Design review of a minibinder against a Parcubacteria DUF86 domain-containing protein

The site on this DUF86 domain-containing protein from the Parcubacteria group posed a problem of mixed chemistry. Its helices exposed leucine, isoleucine and methionine side chains among serines, glutamines and charged residues, with aromatic loops alongside. A binder had to cover the greasy parts without leaving the polar groups buried and unpaired. All complexes described here were predicted, and their interfaces were ranked by computation rather than measurement.

Target sequence: MKDNNVYIDLIIAACKKISEYITGLDESAFLKQSIVQSAVLMQLQIVGEIAKKLDEKTTSKIDAPWKMIVGLRNLISHDYFALELGTIWKIAAADIPDLEEKLHAYLKTLGTSYVPPFGDTTPLME

Starting binder sequence: SIEEFKKEAEKYHKKLLKALGYDDDLFAKGFKLQFKLVILLLELDQAEKKGDKKKMKEVIKELDKVVKEVDETNKEEDEVIAEEKAQ

This is the structural model for those sequences.
Amino acid sequence: MKDNNVYIDLIIAACKKISEYITGLDESAFLKQSIVQSAVLMQLQIVGEIAKKLDEKTTSKIDAPWKMIVGLRNLISHDYFALELGTIWKIAAADIPDLEEKLHAYLKTLGTSYVPPFGDTTPLME
Amino acid sequence: SIEEFKKEAEKYHKKLLKALGYDDDLFAKGFKLQFKLVILLLELDQAEKKGDKKKMKEVIKELDKVVKEVDETNKEEDEVIAEEKAQ
């Protein structure tokens, strides 16, 4: 069973990649760029997958909307035709930075400088 | 290019599977299916922009199949997670 702090670090890494992918974009630009959209969707699914592995002991200490976050794993569902990219943009541009901030604050309460084991990222759009 | 994206995404996905401890098990299957959904959605968008209706039909058929596999796998994953937490 892996340490939940490792999972927190992996979520932070995914959040950082989402922010990288959309840097310099507004909603209109995002809606026109299929590869950026796909990269963001992939990272959102990863956030939800990892959040699902967190135990209640950890999630109770972090004031974040965990049910919605876990739901990100299943963004592409039976109604994949109804996938609203504007909603994906709002999650990526607002909710993800908010989540990342809360996760960093949580790690600070542990009194250590924790370096994520998966901190090296390769650009998906190059 | 879209092909370079798919290659890099697959490499990244493999690194994450190892970091999560997913190795040829139920959770590895579920994670791979989620990755496949993203790739198929991108392929659908590409086919739509090219007006390639044959490719669109093929991708939609595969999307429908994979969504069903995701549902089945999600149910199995939830059962395993619930059993582990009850212990």

The 87-residue binder had three helices. The first lay along target Ile35, Met42 and Ile46, the second ran from target Ser34 to Ile76 and Glu49, and the third reached target Arg73 and Tyr80. Each variant was built on and compared with the template, meaning the best design up to that point. All mutations were in the binder.

1. The variant p.Phe5Leu/p.Tyr12Phe ranked far worse. In the template's first helix, Phe5 covered target Ile35, Ser38, Ala39 and Leu124, while Tyr12 lay against target Lys17, Gln43, Ile46 and Leu124. No reliable complex emerged, so the new contacts could not be read. Losing a ring at one position and a hydroxyl at the other may have loosened this helix's fit.

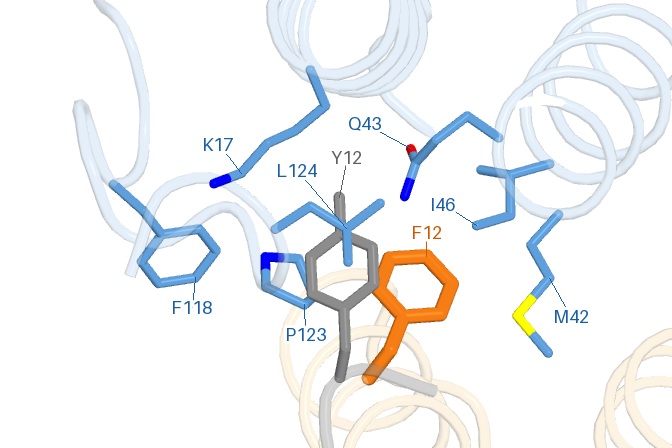
Binder p.Tyr12Phe beside target Lys17, Gln43 and Ile46, with the old side chain gray, the new one orange and target residues blue. Here and below, any dashes link polar atoms that lie close in one sampled model; the discussion ignores those that don't recur across predictions.

2. With p.Tyr12Arg/p.Leu20Ile, the binder was less likely to bind, by the model. Arg12 gave up the tyrosine's packing and set a positive charge near target Lys17, a plausible source of repulsion. At the end of the first helix, Ile20 kept target Ile50 but exchanged target Tyr7 and Lys53 for Leu10. Either mutation could have contributed.

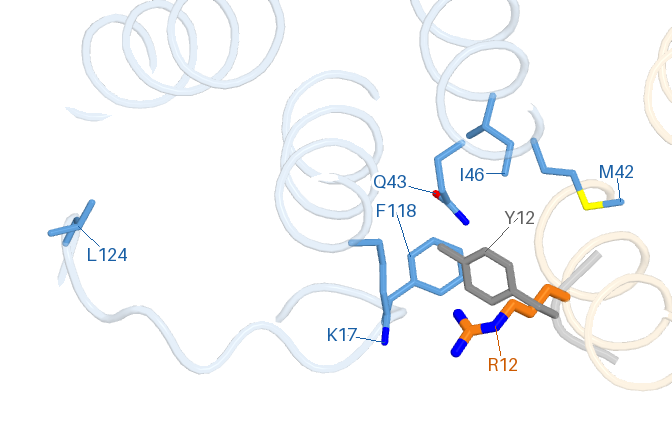
Binder p.Tyr12Arg near target Lys17, Gln43 and Ile46.

3. The pair p.Val67Ile/p.Lys85Asn ranked about level with the template and was not kept. In the third helix, Ile67 still packed against target Ser77 and Tyr80, though no longer His78. Lys85 had only grazed target Leu54, and Asn85 found no lasting partner. A similar hydrophobe and a peripheral swap apparently changed little that mattered.

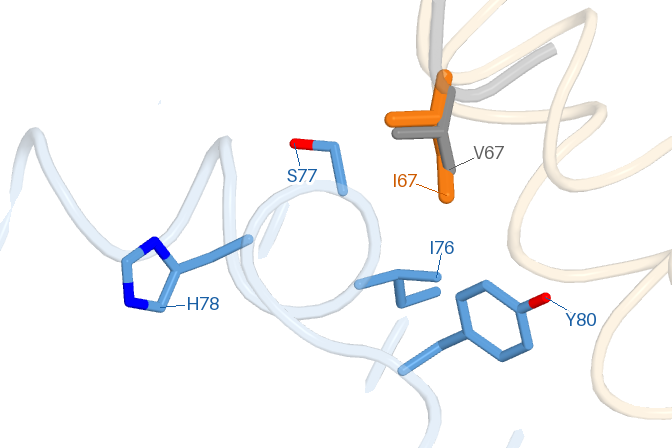
Binder p.Val67Ile with target Ser77, His78 and Tyr80.

4. Combining p.Tyr12Phe/p.Gly30Asn gave a far worse rank. Phe12 touched target Ala13 and Ile46 but left target Lys17, Gln43 and Leu124, suggesting that the hydroxyl suited this partly polar spot. In the second helix, Asn30 hydrogen-bonded to target Glu49, while binder Tyr22 lost its bond to that residue. The new bond may simply have displaced an existing one.

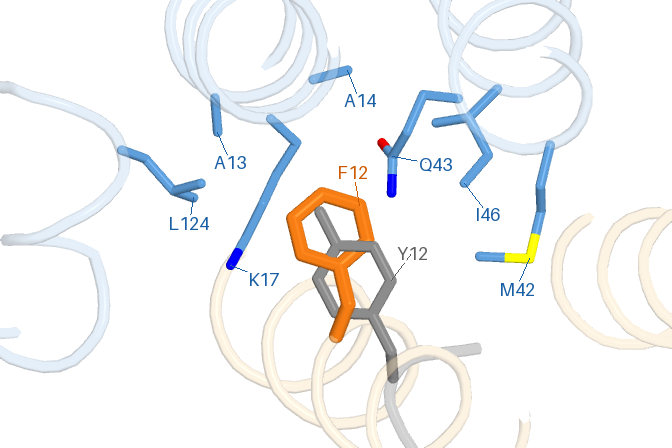
Binder p.Tyr12Phe among target Ala13, Lys17, Gln43 and Ile46.

5. By the model, p.Lys18Tyr/p.Val38Tyr was far less likely to bind. Val38, midway along the second helix, had nestled against target Ser38, Leu41 and Met42. Tyr38 left the serine and reached target Gln45 and Ile76, and binder Gln34 lost its hydrogen bond to target Gln45. The ring probably crowded a space suited to valine. Position 18 had little target contact before or after.

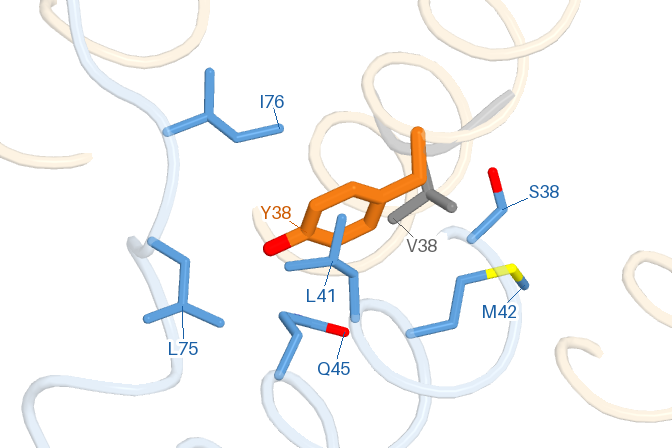
Binder p.Val38Tyr with target Ser38, Leu41, Met42, Gln45 and Ile76.

6. The mutations p.Leu16Tyr/p.Glu77Trp ranked far worse, and the binder could not be placed with confidence. Leu16 had rested on target Ile46. Glu77, in the third helix, had formed a salt bridge with target Arg73, despite lying near the like-charged target Glu49. Added bulk at either site, or loss of that charge pair, could have been responsible.

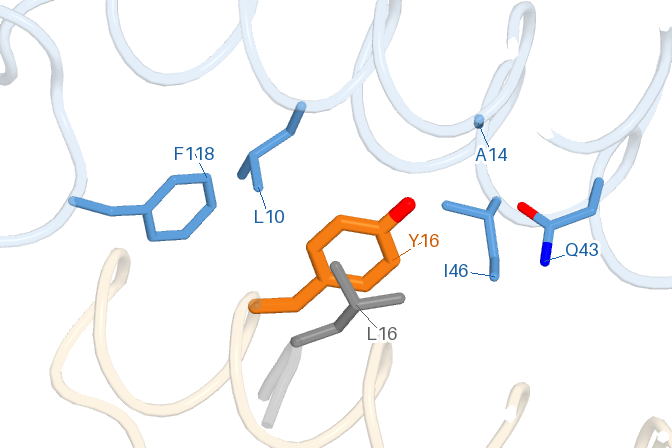
Binder p.Leu16Tyr near target Leu10, Ile46 and Phe118.

7. For p.Val38Tyr/p.Leu63Trp, the model made binding far less likely and found no dependable arrangement. Tyrosine again replaced the compact valine facing target Leu41 and Met42, while tryptophan replaced a third-helix leucine lying on target Tyr80. The result fitted the idea of crowding at position 38 but said little about Trp63 itself.

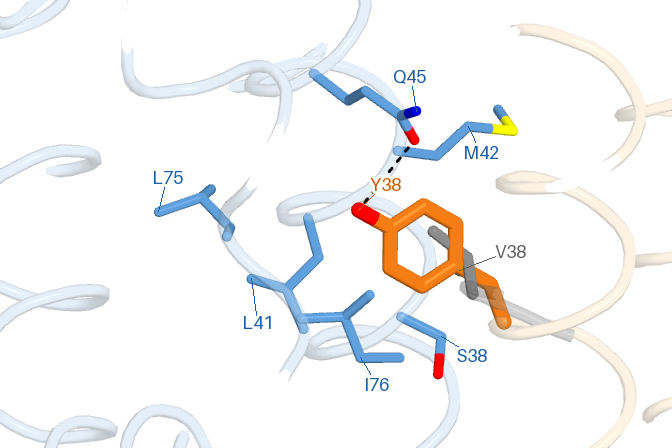
Binder p.Val38Tyr near target Ser38, Leu41 and Met42.

8. The variant p.Ala9Leu/p.Glu77Pro ranked far worse, with no trustworthy complex. Ala9 had sat directly against target Met42, where a leucine may not have had room. Proline removed the charge that paired with target Arg73 and, lacking a backbone NH, could also have disturbed the third helix.

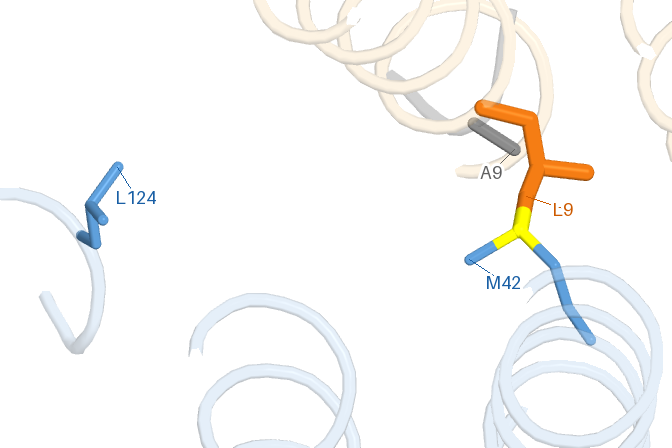
Binder p.Ala9Leu with target Met42 and Leu124.

9. After p.Phe35His/p.Leu37Met, the binder was about as likely to bind as before, by the model, and the template stayed. Both second-helix positions kept their partners: His35 lay on target Met42 and Met37 on target Ile76. Binder Tyr12 gained a hydrogen bond to target Gln43, while binder Tyr22 lost its bond to target Glu49. Another ring and a flexible hydrophobe appeared to be adequate substitutes.

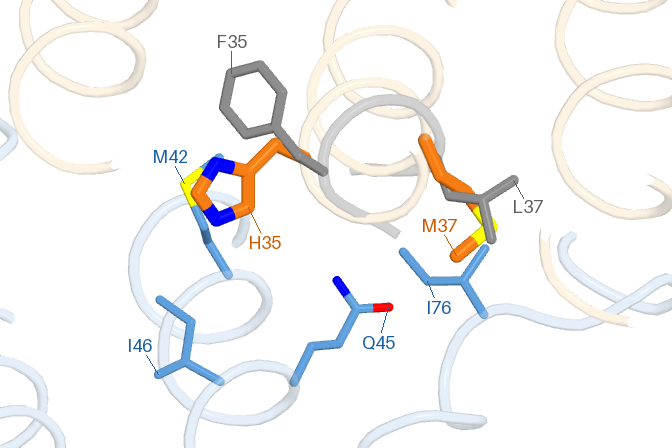
Binder p.Phe35His/p.Leu37Met with target Met42, Ile46 and Ile76.

10. A far worse rank followed p.Phe31Lys/p.Lys49Ser. Phe31, early in the second helix, had covered target Ile46 and Glu49. Lys31 touched only the glutamate and formed no salt bridge with it. Ser49 dropped the lysine's hydrogen bond to target Ser34. Removing an aromatic cover from the hydrophobic patch was a plausible cost, although the two effects were not separated.

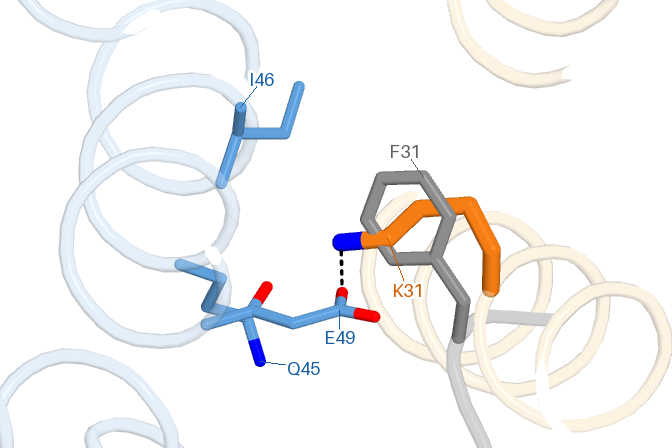
Binder p.Phe31Lys beside target Gln45, Ile46 and Glu49.

11. The pair p.Ala9Trp/p.Val38Met was far less likely to bind, by the model. Both larger side chains still touched target Met42, and Met38 traded target Ser38 for Ile76. Farther away, binder Ile2 left target Ile35, and the hydrogen bonds to target Glu49 and from binder Lys49 to target Ser34 disappeared. Extra bulk around the target methionine may have shifted both helices.

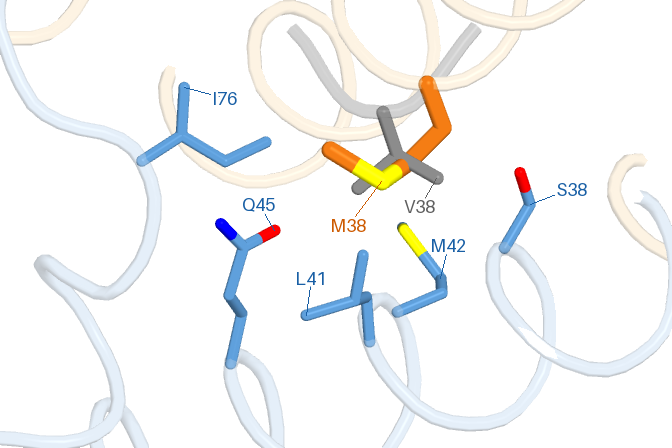
Binder p.Val38Met with target Ser38, Leu41, Met42 and Ile76.

12. With p.Ile2Val/p.Leu42Gln, the design ranked far worse. The shorter Val2 only brushed target Ile35, which Ile2 had packed against. Leu42, in the second helix, had lain on target Ser34 and Ser38, and Gln42 hydrogen-bonded to both. Such bonds must compete with water, and they may not have repaid the lost hydrophobic cover.

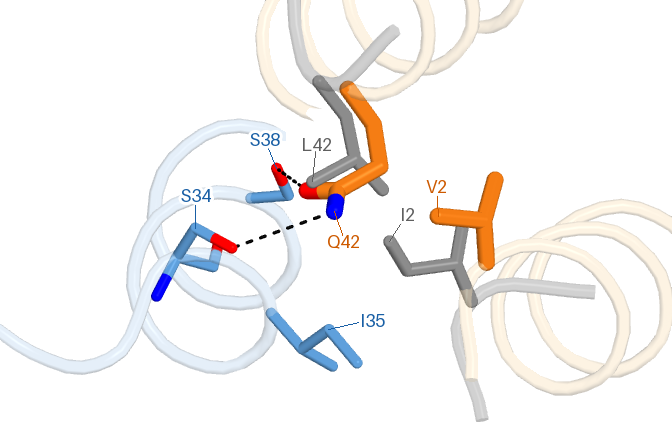
Binder p.Ile2Val/p.Leu42Gln with target Ser34, Ile35 and Ser38.

13. The variant p.Leu37Ile/p.Lys85Val ranked worse. Ile37 still packed against target Ile76, and position 85 remained peripheral, so the contacts offered no clear explanation. Both new residues branch at the beta carbon, which helices generally accommodate less readily than leucine or lysine.

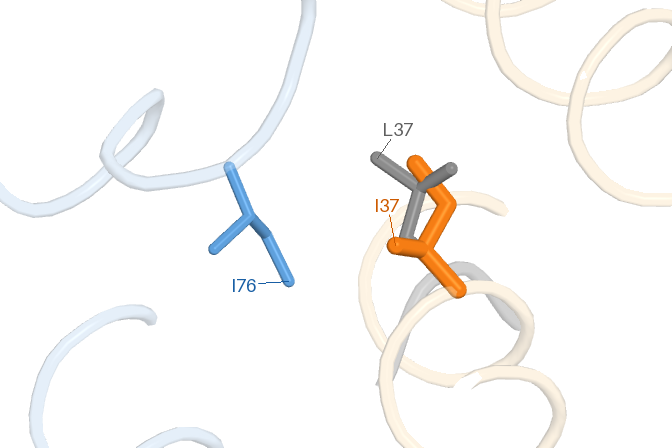
Binder p.Leu37Ile against target Ile76.

14. Binding became far less likely, by the model, with p.Gly21Trp/p.Leu37Val. Val37 retained target Ile76, and Trp21, in the loop after the first helix, made no lasting target contact. The contacts did not account for the drop. The loop may have needed glycine's flexibility, or the shorter, beta-branched valine may have served the second helix poorly.

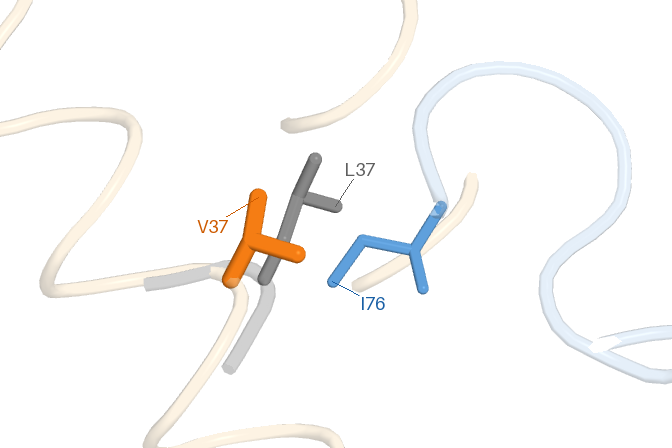
Binder p.Leu37Val against target Ile76.

15. The pair p.Ile60Lys/p.Asp78Glu ranked better and became the template. In the third helix, Ile60 had packed against target Phe81, whereas Lys60 only skimmed target Tyr80 and Phe81. Glu78 lost the aspartate's salt bridge with target Lys52. These contacts did not explain the gain. Lysine and glutamate favor helices more than the residues they replaced, which may have helped, but neither was tested alone.

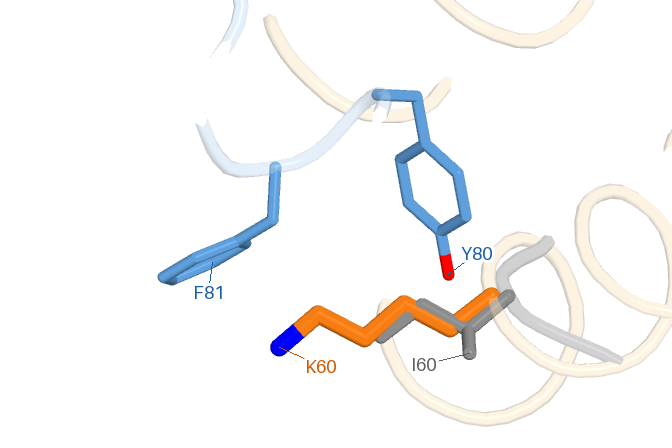
Binder p.Ile60Lys beside target Tyr80 and Phe81.

16. Built on the new template, p.Ile2Trp/p.Leu37Val ranked far worse and yielded no reliable complex. Ile2 had met target Ile35, and Leu37 had met target Ile76. Tryptophan may have been too large for the first contact. Valine at position 37 had now accompanied a steep fall twice, though never on its own.

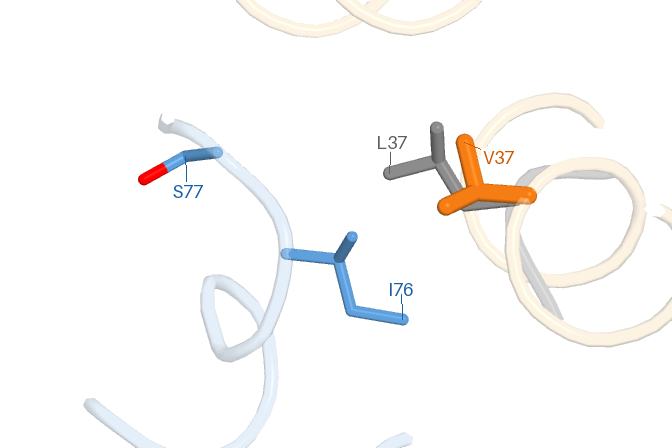
Binder p.Leu37Val near target Ile76 and Ser77.

17. The model rated p.Gly30Tyr/p.Leu42Ser far less likely to bind and could not settle on a placement. Gly30 had lain just within reach of target Arg73, possibly with little room for a ring. Serine removed the leucine's cover over target Ser34 and Ser38. As with Gln42, a polar residue here coincided with a large loss.

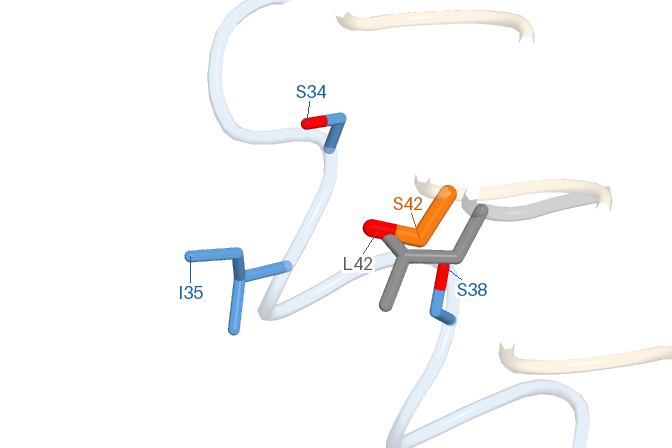
Binder p.Leu42Ser with target Ser34, Ile35 and Ser38.

18. With p.Asp45Asn/p.Leu63Met, the binder was more likely to bind, by the model, and this variant became the template. Met63 kept the leucine's contact with target Tyr80. Asn45, late in the second helix, only grazed target Ser34 and Gln37, and both binder positions 45 and 49 lost their hydrogen bonds to that serine. Meanwhile, binder Leu37 and Val70 gained packing against target Ser77, and binder Gln34 made a backbone hydrogen bond with target Gln45. A closer fit around target Ser77 may have outweighed the losses, though neither mutation could be credited alone.

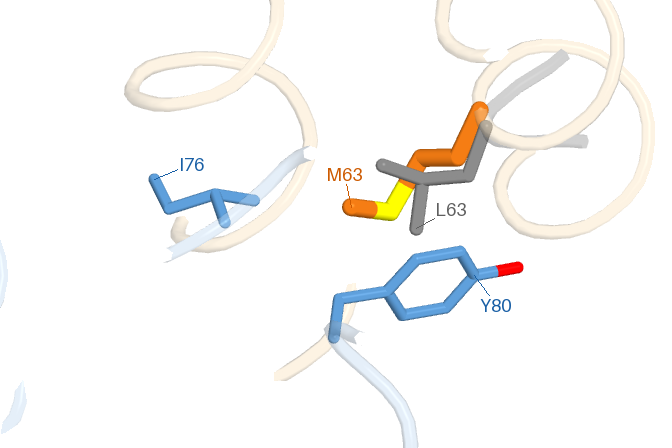
Binder p.Leu63Met with target Ile76 and Tyr80.

19. The variant p.Tyr12Glu/p.Leu17Ile ranked worse. Tyr12 had packed against target Lys17, Ile46 and Phe118. Glu12 formed a salt bridge with target Lys17, hydrogen-bonded to target Gln43 and touched target Met42, but binder Phe5 left target Ile35 and Leu124, and binder Glu8 also left that leucine. Binder position 17 had no lasting target contact in either form. Complementary charge apparently did not make up for the ring's packing.

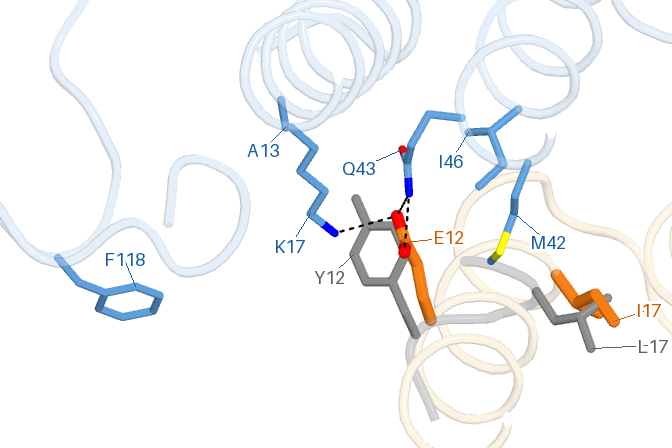
Binder p.Tyr12Glu/p.Leu17Ile with target Lys17, Met42, Gln43, Ile46 and Phe118.

The best design overall was variant 18, carrying p.Asp45Asn/p.Ile60Lys/p.Leu63Met/p.Asp78Glu. It ranked far better than the starting binder, and its interface was predicted with confidence.

Final binder sequence: SIEEFKKEAEKYHKKLLKALGYDDDLFAKGFKLQFKLVILLLELNQAEKKGDKKKMKEVKKEMDKVVKEVDETNKEEEEVIAEEKAQ

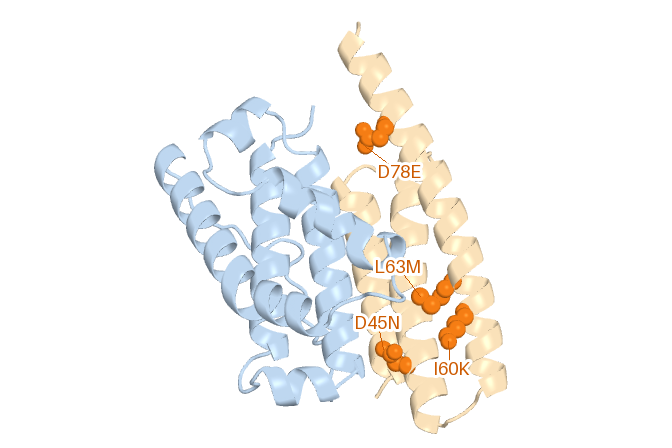
The final complex, with the target pale blue, the binder pale orange and the side chains that differ from the start as orange spheres.

Because mutations came in pairs, the preferences of individual positions remained inferences. The predictions favored a close-fitting hydrophobic center, with small binder residues, Ala9 and Val38, against target Met42. Around them they favored binder Ile2 and Phe5 on target Ile35, Leu42 over target Ser34 and Ser38, and Leu16 and Phe31 on target Ile46. Binder position 12 fared best as tyrosine, whose ring and hydroxyl suited the mixed surface at target Lys17 and Ile46. Against target Ile76, leucine or methionine at binder position 37 was preferred to beta-branched residues.

The best design also kept polar anchors from binder Tyr22 to target Glu49, Gln34 to target Gln45 and Asn74, and Glu77 to target Lys52 and Arg73. Binder Met63 and Val67 packed against target Tyr80, and binder Asp64 hydrogen-bonded to it. The gains came from modest changes around the edge, where the hydrogen bonds to target Ser34 appeared dispensable. The predictions argued against adding bulk around target Met42, replacing the binder's glycines at 21 and 30, and trading hydrophobic cover at binder positions 12, 31 and 42 for charged or polar side chains, even when these found a partner.